# Fitting a nanobody to a DUF600 family protein

The surface covered by this nanobody lay on a DUF600 family protein from Lachnospiraceae. It combined a helix bearing exposed isoleucine and methionine side chains with a neighbouring loop and strand, and charged residues lined its margins.

Target sequence: MDEILFQSIFDELQEGLPEVWKKIVFYASYTEDSYGMKYYVDLGDGEYRDCYSIGNVTNIQLMRLFMNIDKCIAHVRVNLEKEIRWNVMTMIVDSSGSFRTEFDYSDKNEDFISYEKEWKCFYLK

Starting nanobody: EVQLVESGGGLVQPGGSLRLSCAASGFTVRDALMSWVRQAPGKGLEWVSYITSYRGRKNYADSVKGRFTISRDNSKNTLYLQMNSLRAEDTASYYCARDVNDYGEGTVWGQGTLVTVSS

Here is the predicted structure of the unmutated complex.
């Protein structure tokens, strides 16, 4: 179930979160043979910090976190029909426990730098 | 006994290329999550790239994405890191690792190979 997947992702993300946070935006991008993941945290001041800038976890702990999230996602994603096999997932969680997940199915990942810049402008307001 | 031996480091000019190798023994690289991790002088460990078991899904740190490529050759039981467009900030000791963050604390590290990018 998609709800089980999203709960599993959030459970892993909690290992990387500081004790106090207001909002998380999680980014996962998949191609044929690779993926990328990152998350951004608003601590309550309206500014998003990327996961590497918070200082609460080590770089290696972030690697482990992304590896574990991929194990959850890849199993589910590979079994999706081609028409609904997304290329980018954005998951937004606020401190109330509300989830929102959005998917991008477009094949615009050839220029991942430009895509990520536009993504940040749209989601990290 | 499980062993990982890195090679291919050296001195290179900015913009240059190197290929690192990690020869594995005691297990099959395809069966494990394999990683490259680096440590710049005076800094903490920074993961660079990893490739998952079997199907081989790859992930890259933002700092190397588009410049570095992880791969493996199962017939030679060897992991590779192709490093292109090298920059001074890529200067570090590079380590090959198996199964970072497994249940059994079964991470195996190599001895490392030094890469120096200097004009």
């Amino acid at each position: 179930m998609d709800e089980i997947l999203f709960q599993s992702i959030f459970d892993e993300l909690q290992e990387g979160l500081p004790e106090v946070w207001k909002k998380i935006v999680f980014y996962a991008s998949y191609t044929e043979d690779s993926y990328g993941m990152k998350y951004y945290v608003d601590l309550g001041d309206g500014e998003y910090r990327d996961c590497y800038s918070i200082g609460n976890v080590t770089n290696i702990q972030l690697m482990r976190l992304f590896m574990n999230i991929d194990k959850c996602i890849a199993h589910v994603r590979v079994n999706l029909e081609k028409e609904i096999r997304w290329n980018v997932m954005t998951m937004i969680v606020d401190s109330s426990g509300s989830f929102r997940t959005e998917f991008d199915y477009s094949d615009k990942n050839e220029d991942f730098i430009s895509y990520e810049k536009e993504w940040k402008c749209f989601y990290l307001k | 006994e499980v062993q990982l031996v890195e090679s291919g480091g050296g001195l290179v000019q900015p913009g240059g290329s190197l290929r690192l190798s990690c020869a594995a023994s005691g297990f099959t690289v395809r069966d494990a999550l394999m990683s490259w991790v680096r440590q710049a002088p005076g800094k903490g460990l920074e993961w660079v790239s990893y490739i998952t078991s079997y199907r081989g899904r790859k992930n890259y740190a933002d700092s190397v994405k588009g410049r570095f490529t992880i791969s493996r050759d199962n017939s030679k039981n060897t992991l590779y890191l192709q490093m292109n467009s090298l920059r001074a900030e890529d200067t570090a000791s590079y380590y090959c690792a198996r199964d970072v963050n497994d249940y059994g604390e079964g991470t195996v590290w190599g001895q490392g190979t030094l890469v120096t990018v200097s004009s």

All structures and effects on binding described here came from computational prediction, with none measured at the bench. Residues are numbered sequentially along each chain, without an antibody numbering scheme.

At the start, the binder's framework residues V37, L45, E46 and W47 covered target N59 and I60. Its three binding loops, CDR1 to CDR3, met target M63 and M67, while CDR2 also ran alongside target D33 to Y35. Each trial introduced mutations into the best design so far, called the reference, and was judged against it.

## CDR1 and CDR3 around the target's methionines

Trial 1 combined A to S at position 32 with G to F at position 104, and the pair ranked far worse. Neither original residue, in CDR1 and CDR3 respectively, had a stable contact with the target, and the variant could not be placed reliably. Losing a flexible glycine may have distorted CDR3, but the contacts offered no explanation and the mutations were not separated.

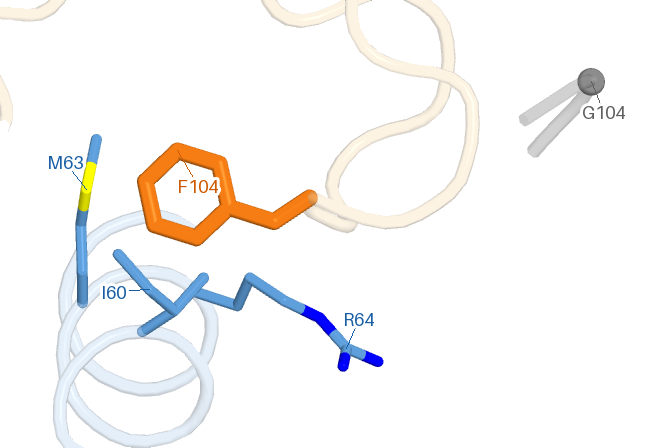
G to F at position 104, overlaid on the earlier pose, with the old residue in gray, the new in orange and target I60, M63 and R64 in blue. In every panel, a dashed line is a polar contact in that particular model; only those that persist from model to model count as bonds in the text.

In trial 2, L to R at position 33 was predicted to diminish binding sharply. This CDR1 leucine had rested against target M67, whereas the arginine variant found no dependable binding arrangement. A charged group was probably a poor partner for the nonpolar methionine.

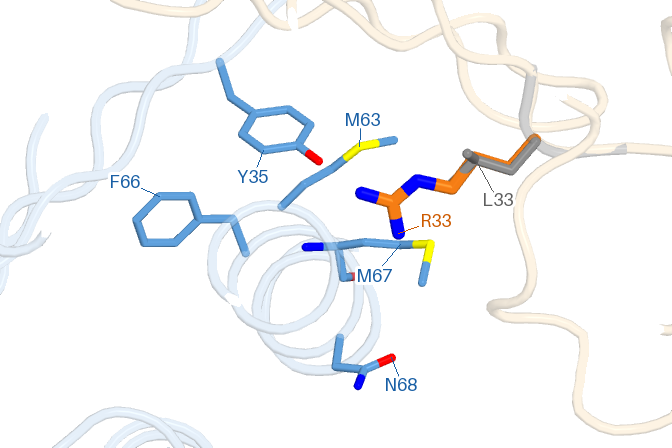
L to R at position 33, overlaid on the earlier pose near target M63, F66 and M67.

Trial 3, V to W at position 100, came out far behind in the prediction. The CDR3 valine had lain against target M63, and with tryptophan the binder's placement became uncertain. Although also hydrophobic, the indole ring may have been too large for the space.

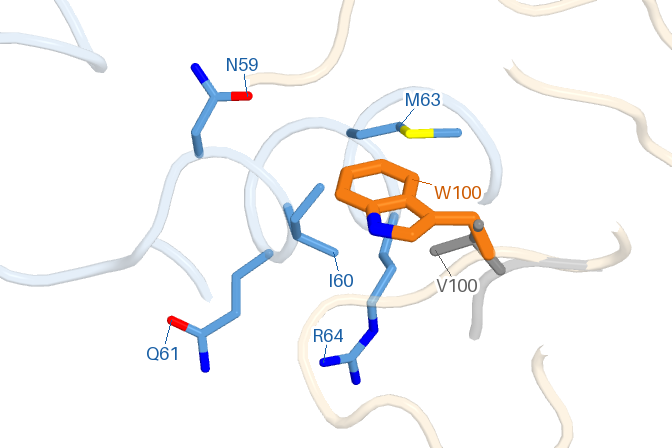
V to W at position 100, overlaid on the earlier pose near target I60, M63 and R64.

V to E at position 100, in trial 4, ranked far worse too, again leaving no trustworthy complex. Bringing a carboxylate beside target M63 would plausibly strip it of water at a cost. Together, these two trials suggested that the site preferred a modest, uncharged side chain.

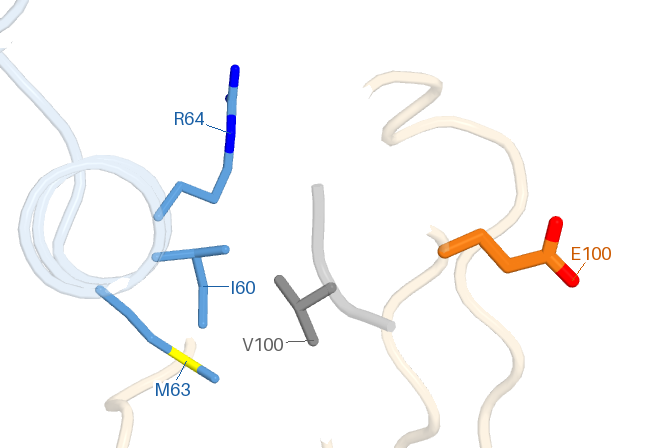
V to E at position 100, overlaid on the earlier pose near target I60, M63 and R64.

Trial 5 paired L to P at position 33 with R to Y at position 57 and was predicted to be severely damaging. Binder L33 had touched target M67, while R57 in CDR2 had lain against target Y35 and A74 and formed a salt bridge with D70. No convincing pose remained. Either proline's backbone restriction or the lost charge could have been responsible.

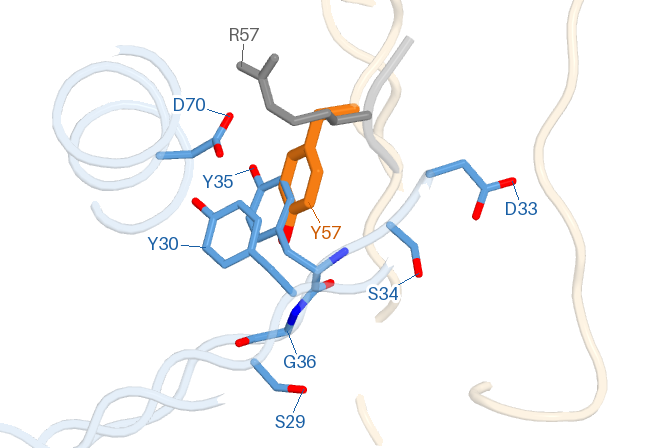
R to Y at position 57, overlaid on the earlier pose near target Y30, Y35 and D70.

In trial 6, S to I at position 35 ranked far better and became the reference. The CDR1 serine had only grazed target M63, but isoleucine settled against both M63 and M67, probably filling a hydrophobic gap. Elsewhere, binder D99 gained a salt bridge to target R64, and binder V100 lost its contact with target M63, so that contact appeared dispensable.

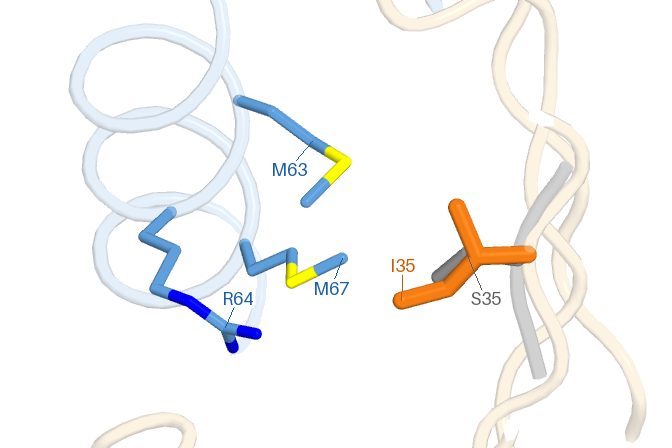
S to I at position 35, with target M63, R64 and M67.

## The helical face and its charged rim

Trial 7 changed D to K at position 102, which was predicted to boost binding and was carried forward. The CDR3 aspartate had formed a salt bridge with target K71. Lysine instead paired with target E12 and leaned on N68. This rim offered partners for either charge, and the longer side chain may have reached its partner more comfortably.

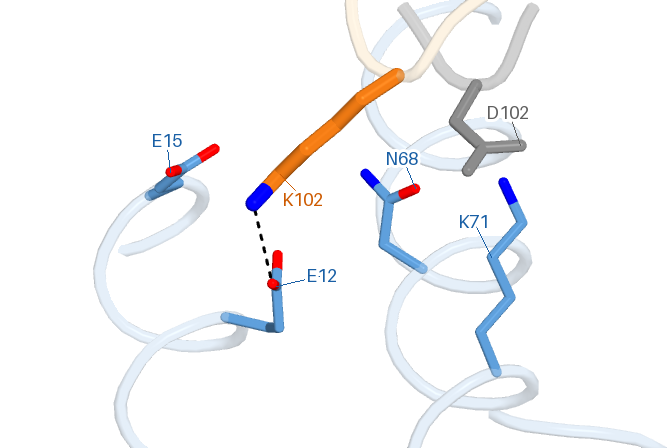
D to K at position 102, with target E12, E15, N68 and K71.

Trial 8, the reversal of I to S at position 35, ranked worse. Packing against target M63 and M67 shrank to a glancing contact with M63. An added salt bridge from binder K102 to target E15 did not compensate, supporting the value of nonpolar bulk beside the methionines.

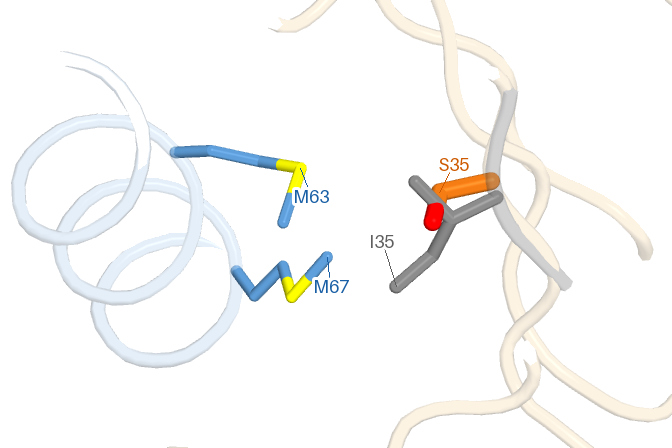
I to S at position 35, with target M63 and M67.

With Y to V at position 103, trial 9 came out behind in the prediction. Tyrosine had merely brushed target R64, and valine made no lasting contact. However, neighbouring binder K102 lost its hold on target E12 and N68, suggesting that the tyrosine helped to position CDR3.

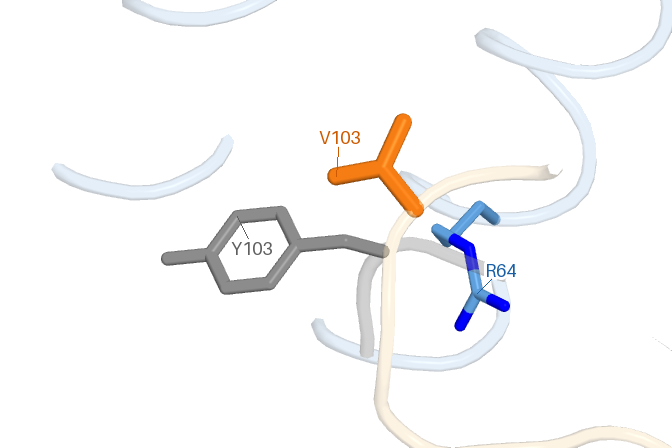
Y to V at position 103, with target R64.

## CDR2 and CDR3 on either side of the helix

Trial 10 introduced T to K at position 52 and N to L at position 59, which together ranked far worse. In CDR2, T52 had skimmed target D70 and the binder's N59 had rested on target Y35. The variant had no reliable pose, so nothing showed whether lysine could use the nearby negative charge, or which mutation did the harm.

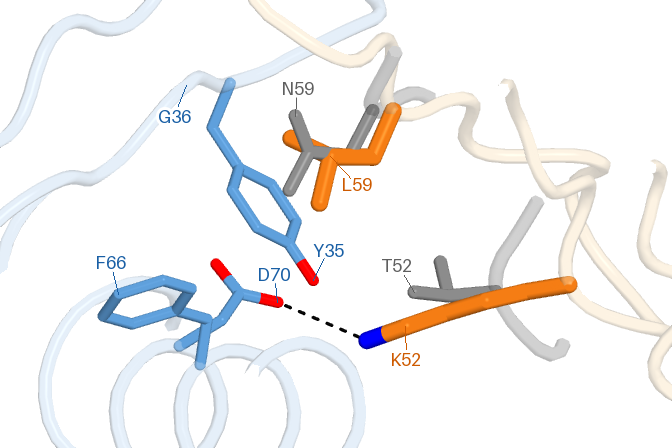
T to K at position 52 and N to L at position 59, with target Y35, F66 and D70.

N to Y at position 101 and K to D at position 102, combined in trial 11, were predicted to diminish binding. Position 101 stayed in marginal contact with target R64, while aspartate gave up lysine's links to target E12 and N68 and found no steady replacement. That loss agreed with trial 7, although the tyrosine may also have contributed.

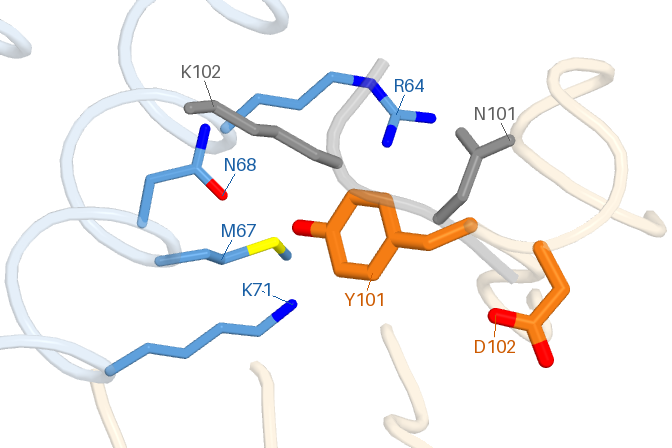
N to Y at position 101 and K to D at position 102, with the old binder overlaid on the new pose near target R64, N68 and K71.

In trial 12, N to P at position 59 was predicted to be highly damaging. Proline still touched target Y35, but binder I35 lost its packing with target M67, and binder R57 its packing with target D70 and A74. Proline constrains the backbone and lacks an amide hydrogen, so it may have shifted how the binder sat.

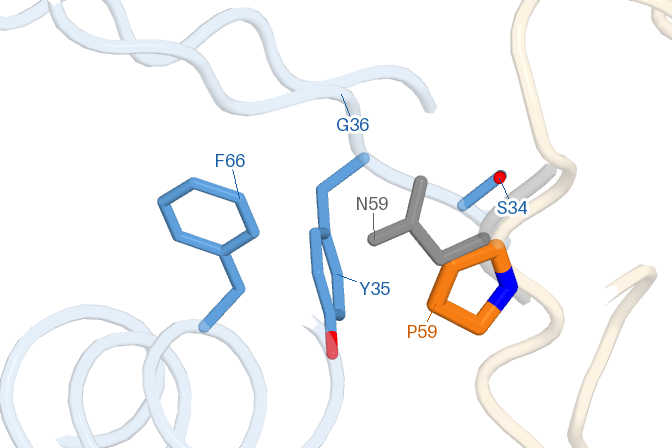
N to P at position 59, with target S34, Y35, G36 and F66.

## CDR2 along the target loop, and the interface edges

Trial 13 joined G to E at position 56 with R to L at position 57, came out ahead in the prediction and became the reference. Position 56 only grazed target D33, before and after. Leucine surrendered arginine's salt bridge to target D70 and nestled against target Y30, D33 and Y35, where the aromatic rings plausibly suited it. Binder Y54 now reached target A74 and H75, and binder R55 reached target V78, although binder K58 lost contact with target S34.

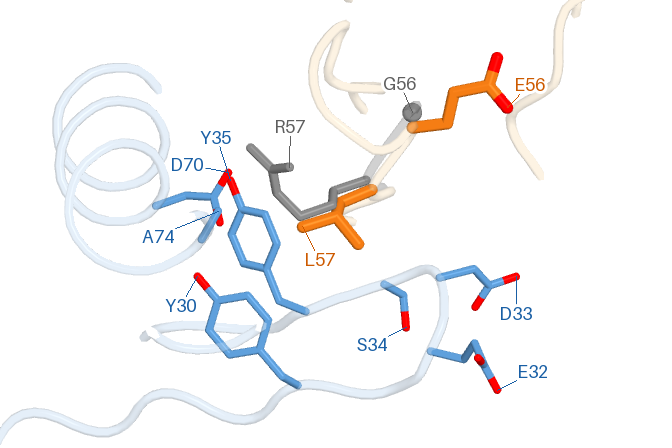
G to E at position 56 and R to L at position 57, with target Y30, D33, Y35 and D70.

Trial 14, K to D at position 58, ranked far worse. Lysine had made backbone hydrogen bonds with target D33 and Y35, plus a salt bridge to D33. With aspartate, the complex could not be modelled confidently. Repulsion between the two acids probably unsettled the backbone pairing as well.

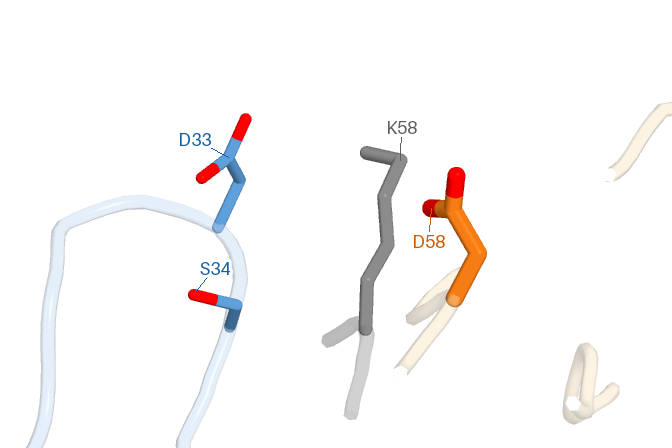
K to D at position 58, with target D33 and S34.

Trial 15 combined L to I at position 57 with Y to K at position 103 and fell far behind in the prediction. Isoleucine kept target D33 and Y35 but exchanged Y30 for S34. Position 103 still scarcely met target R64, while binder K102 lost a backbone hydrogen bond to target N68. These modest shifts did not fully explain so large a drop, and neither mutation was tested alone.

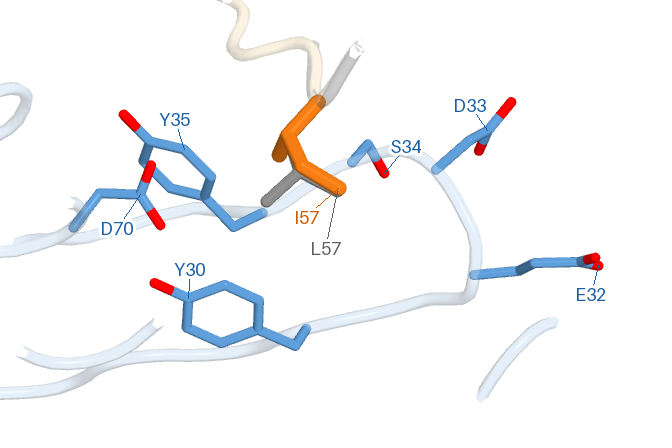
L to I at position 57, with target Y30, D33, S34 and Y35.

In trial 16, Y to R at position 54 was predicted to be damaging. Tyrosine had lain against target A74 and H75 and hydrogen-bonded to H75, whereas arginine found no stable partner. Binder R55 moved from target V78 to D70 and A74, and binder K58 lost its salt bridge. A ring with a hydroxyl apparently suited this stretch of helix better than a flexible cation.

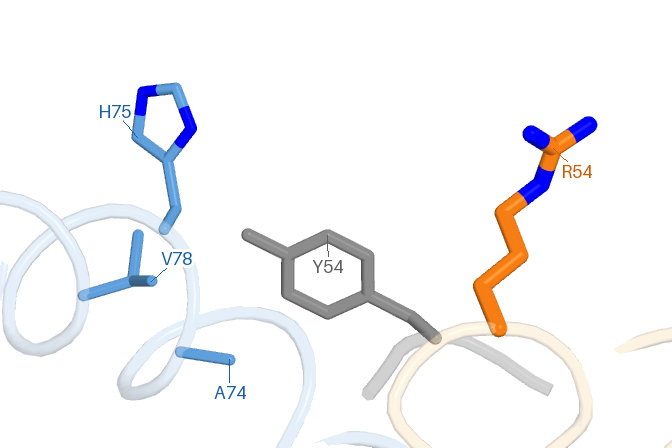
Y to R at position 54, with target A74, H75 and V78.

Trial 17 changed L to R at position 57, keeping binder E56, and ranked worse. Arginine left target Y30 and D33 and regained D70 and A74, while binder Y54 lost its packing on target A74 and H75. This isolated a benefit of leucine, which may have come partly from leaving room for Y54 on the helix.

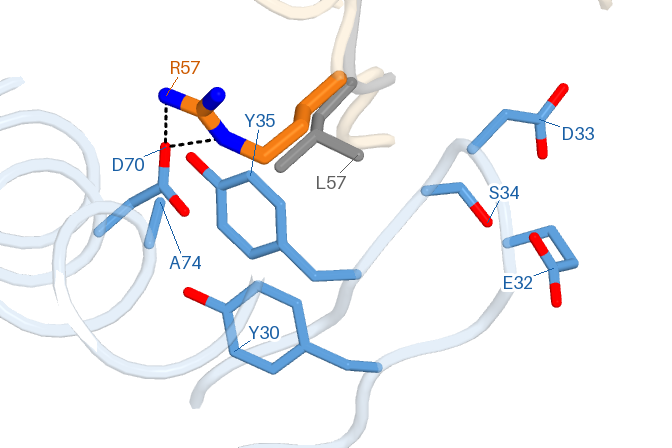
L to R at position 57, with target Y30, Y35, D70 and A74.

Y to L at position 54 and K to I at position 102, in trial 18, were predicted to diminish binding greatly. Leucine retained none of tyrosine's contacts with target A74 and H75. Isoleucine touched target N68 and K71 but lacked the salt bridge to E12 and the hydrogen bond to N68. Polar interactions thus disappeared at both edges, and each mutation's share remained unknown.

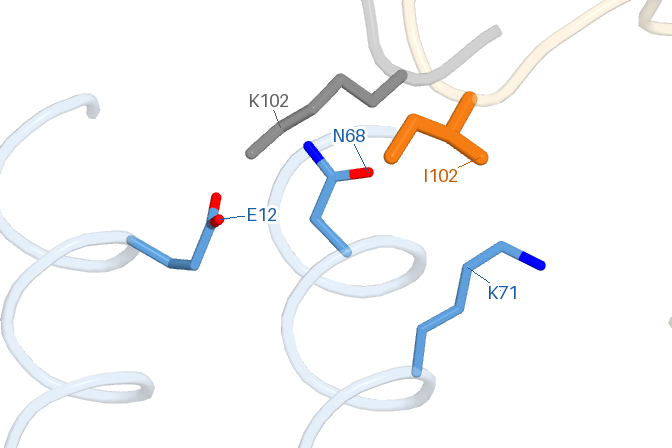
K to I at position 102, with target E12, N68 and K71.

## The whole interface

The best design was the reference from trial 13, which ranked far better than the start and had a confidently predicted interface. It carried S to I at position 35, G to E at position 56, R to L at position 57 and D to K at position 102.

Final nanobody: EVQLVESGGGLVQPGGSLRLSCAASGFTVRDALMIWVRQAPGKGLEWVSYITSYRELKNYADSVKGRFTISRDNSKNTLYLQMNSLRAEDTASYYCARDVNKYGEGTVWGQGTLVTVSS

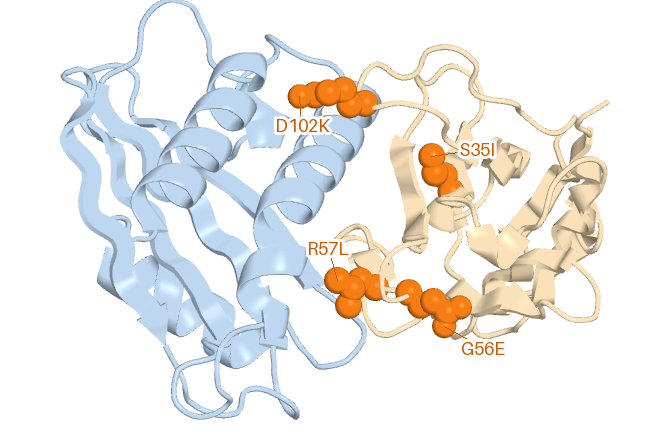
The final complex, with the target pale blue, the binder pale orange and side chains that differ from the start as orange spheres.

The predictions favored a nonpolar centre, with binder L33 and I35 covering the target's methionines alongside W47 and Y50, and binder V37 and L45 over target I60. In CDR2 they favored leucine at 57 against target Y30 and Y35, tyrosine at 54 against target H75, and lysine at 58 beside target D33. In CDR3 they preferred lysine at 102, within reach of target E12, with tyrosine retained at 103. No separate benefit was established for binder E56.

The changes to avoid, according to the predictions, were arginine at 33, 54 or 57, a small polar residue at 35, an acid at 58, proline at 59, and a bulky ring or an acid at 100.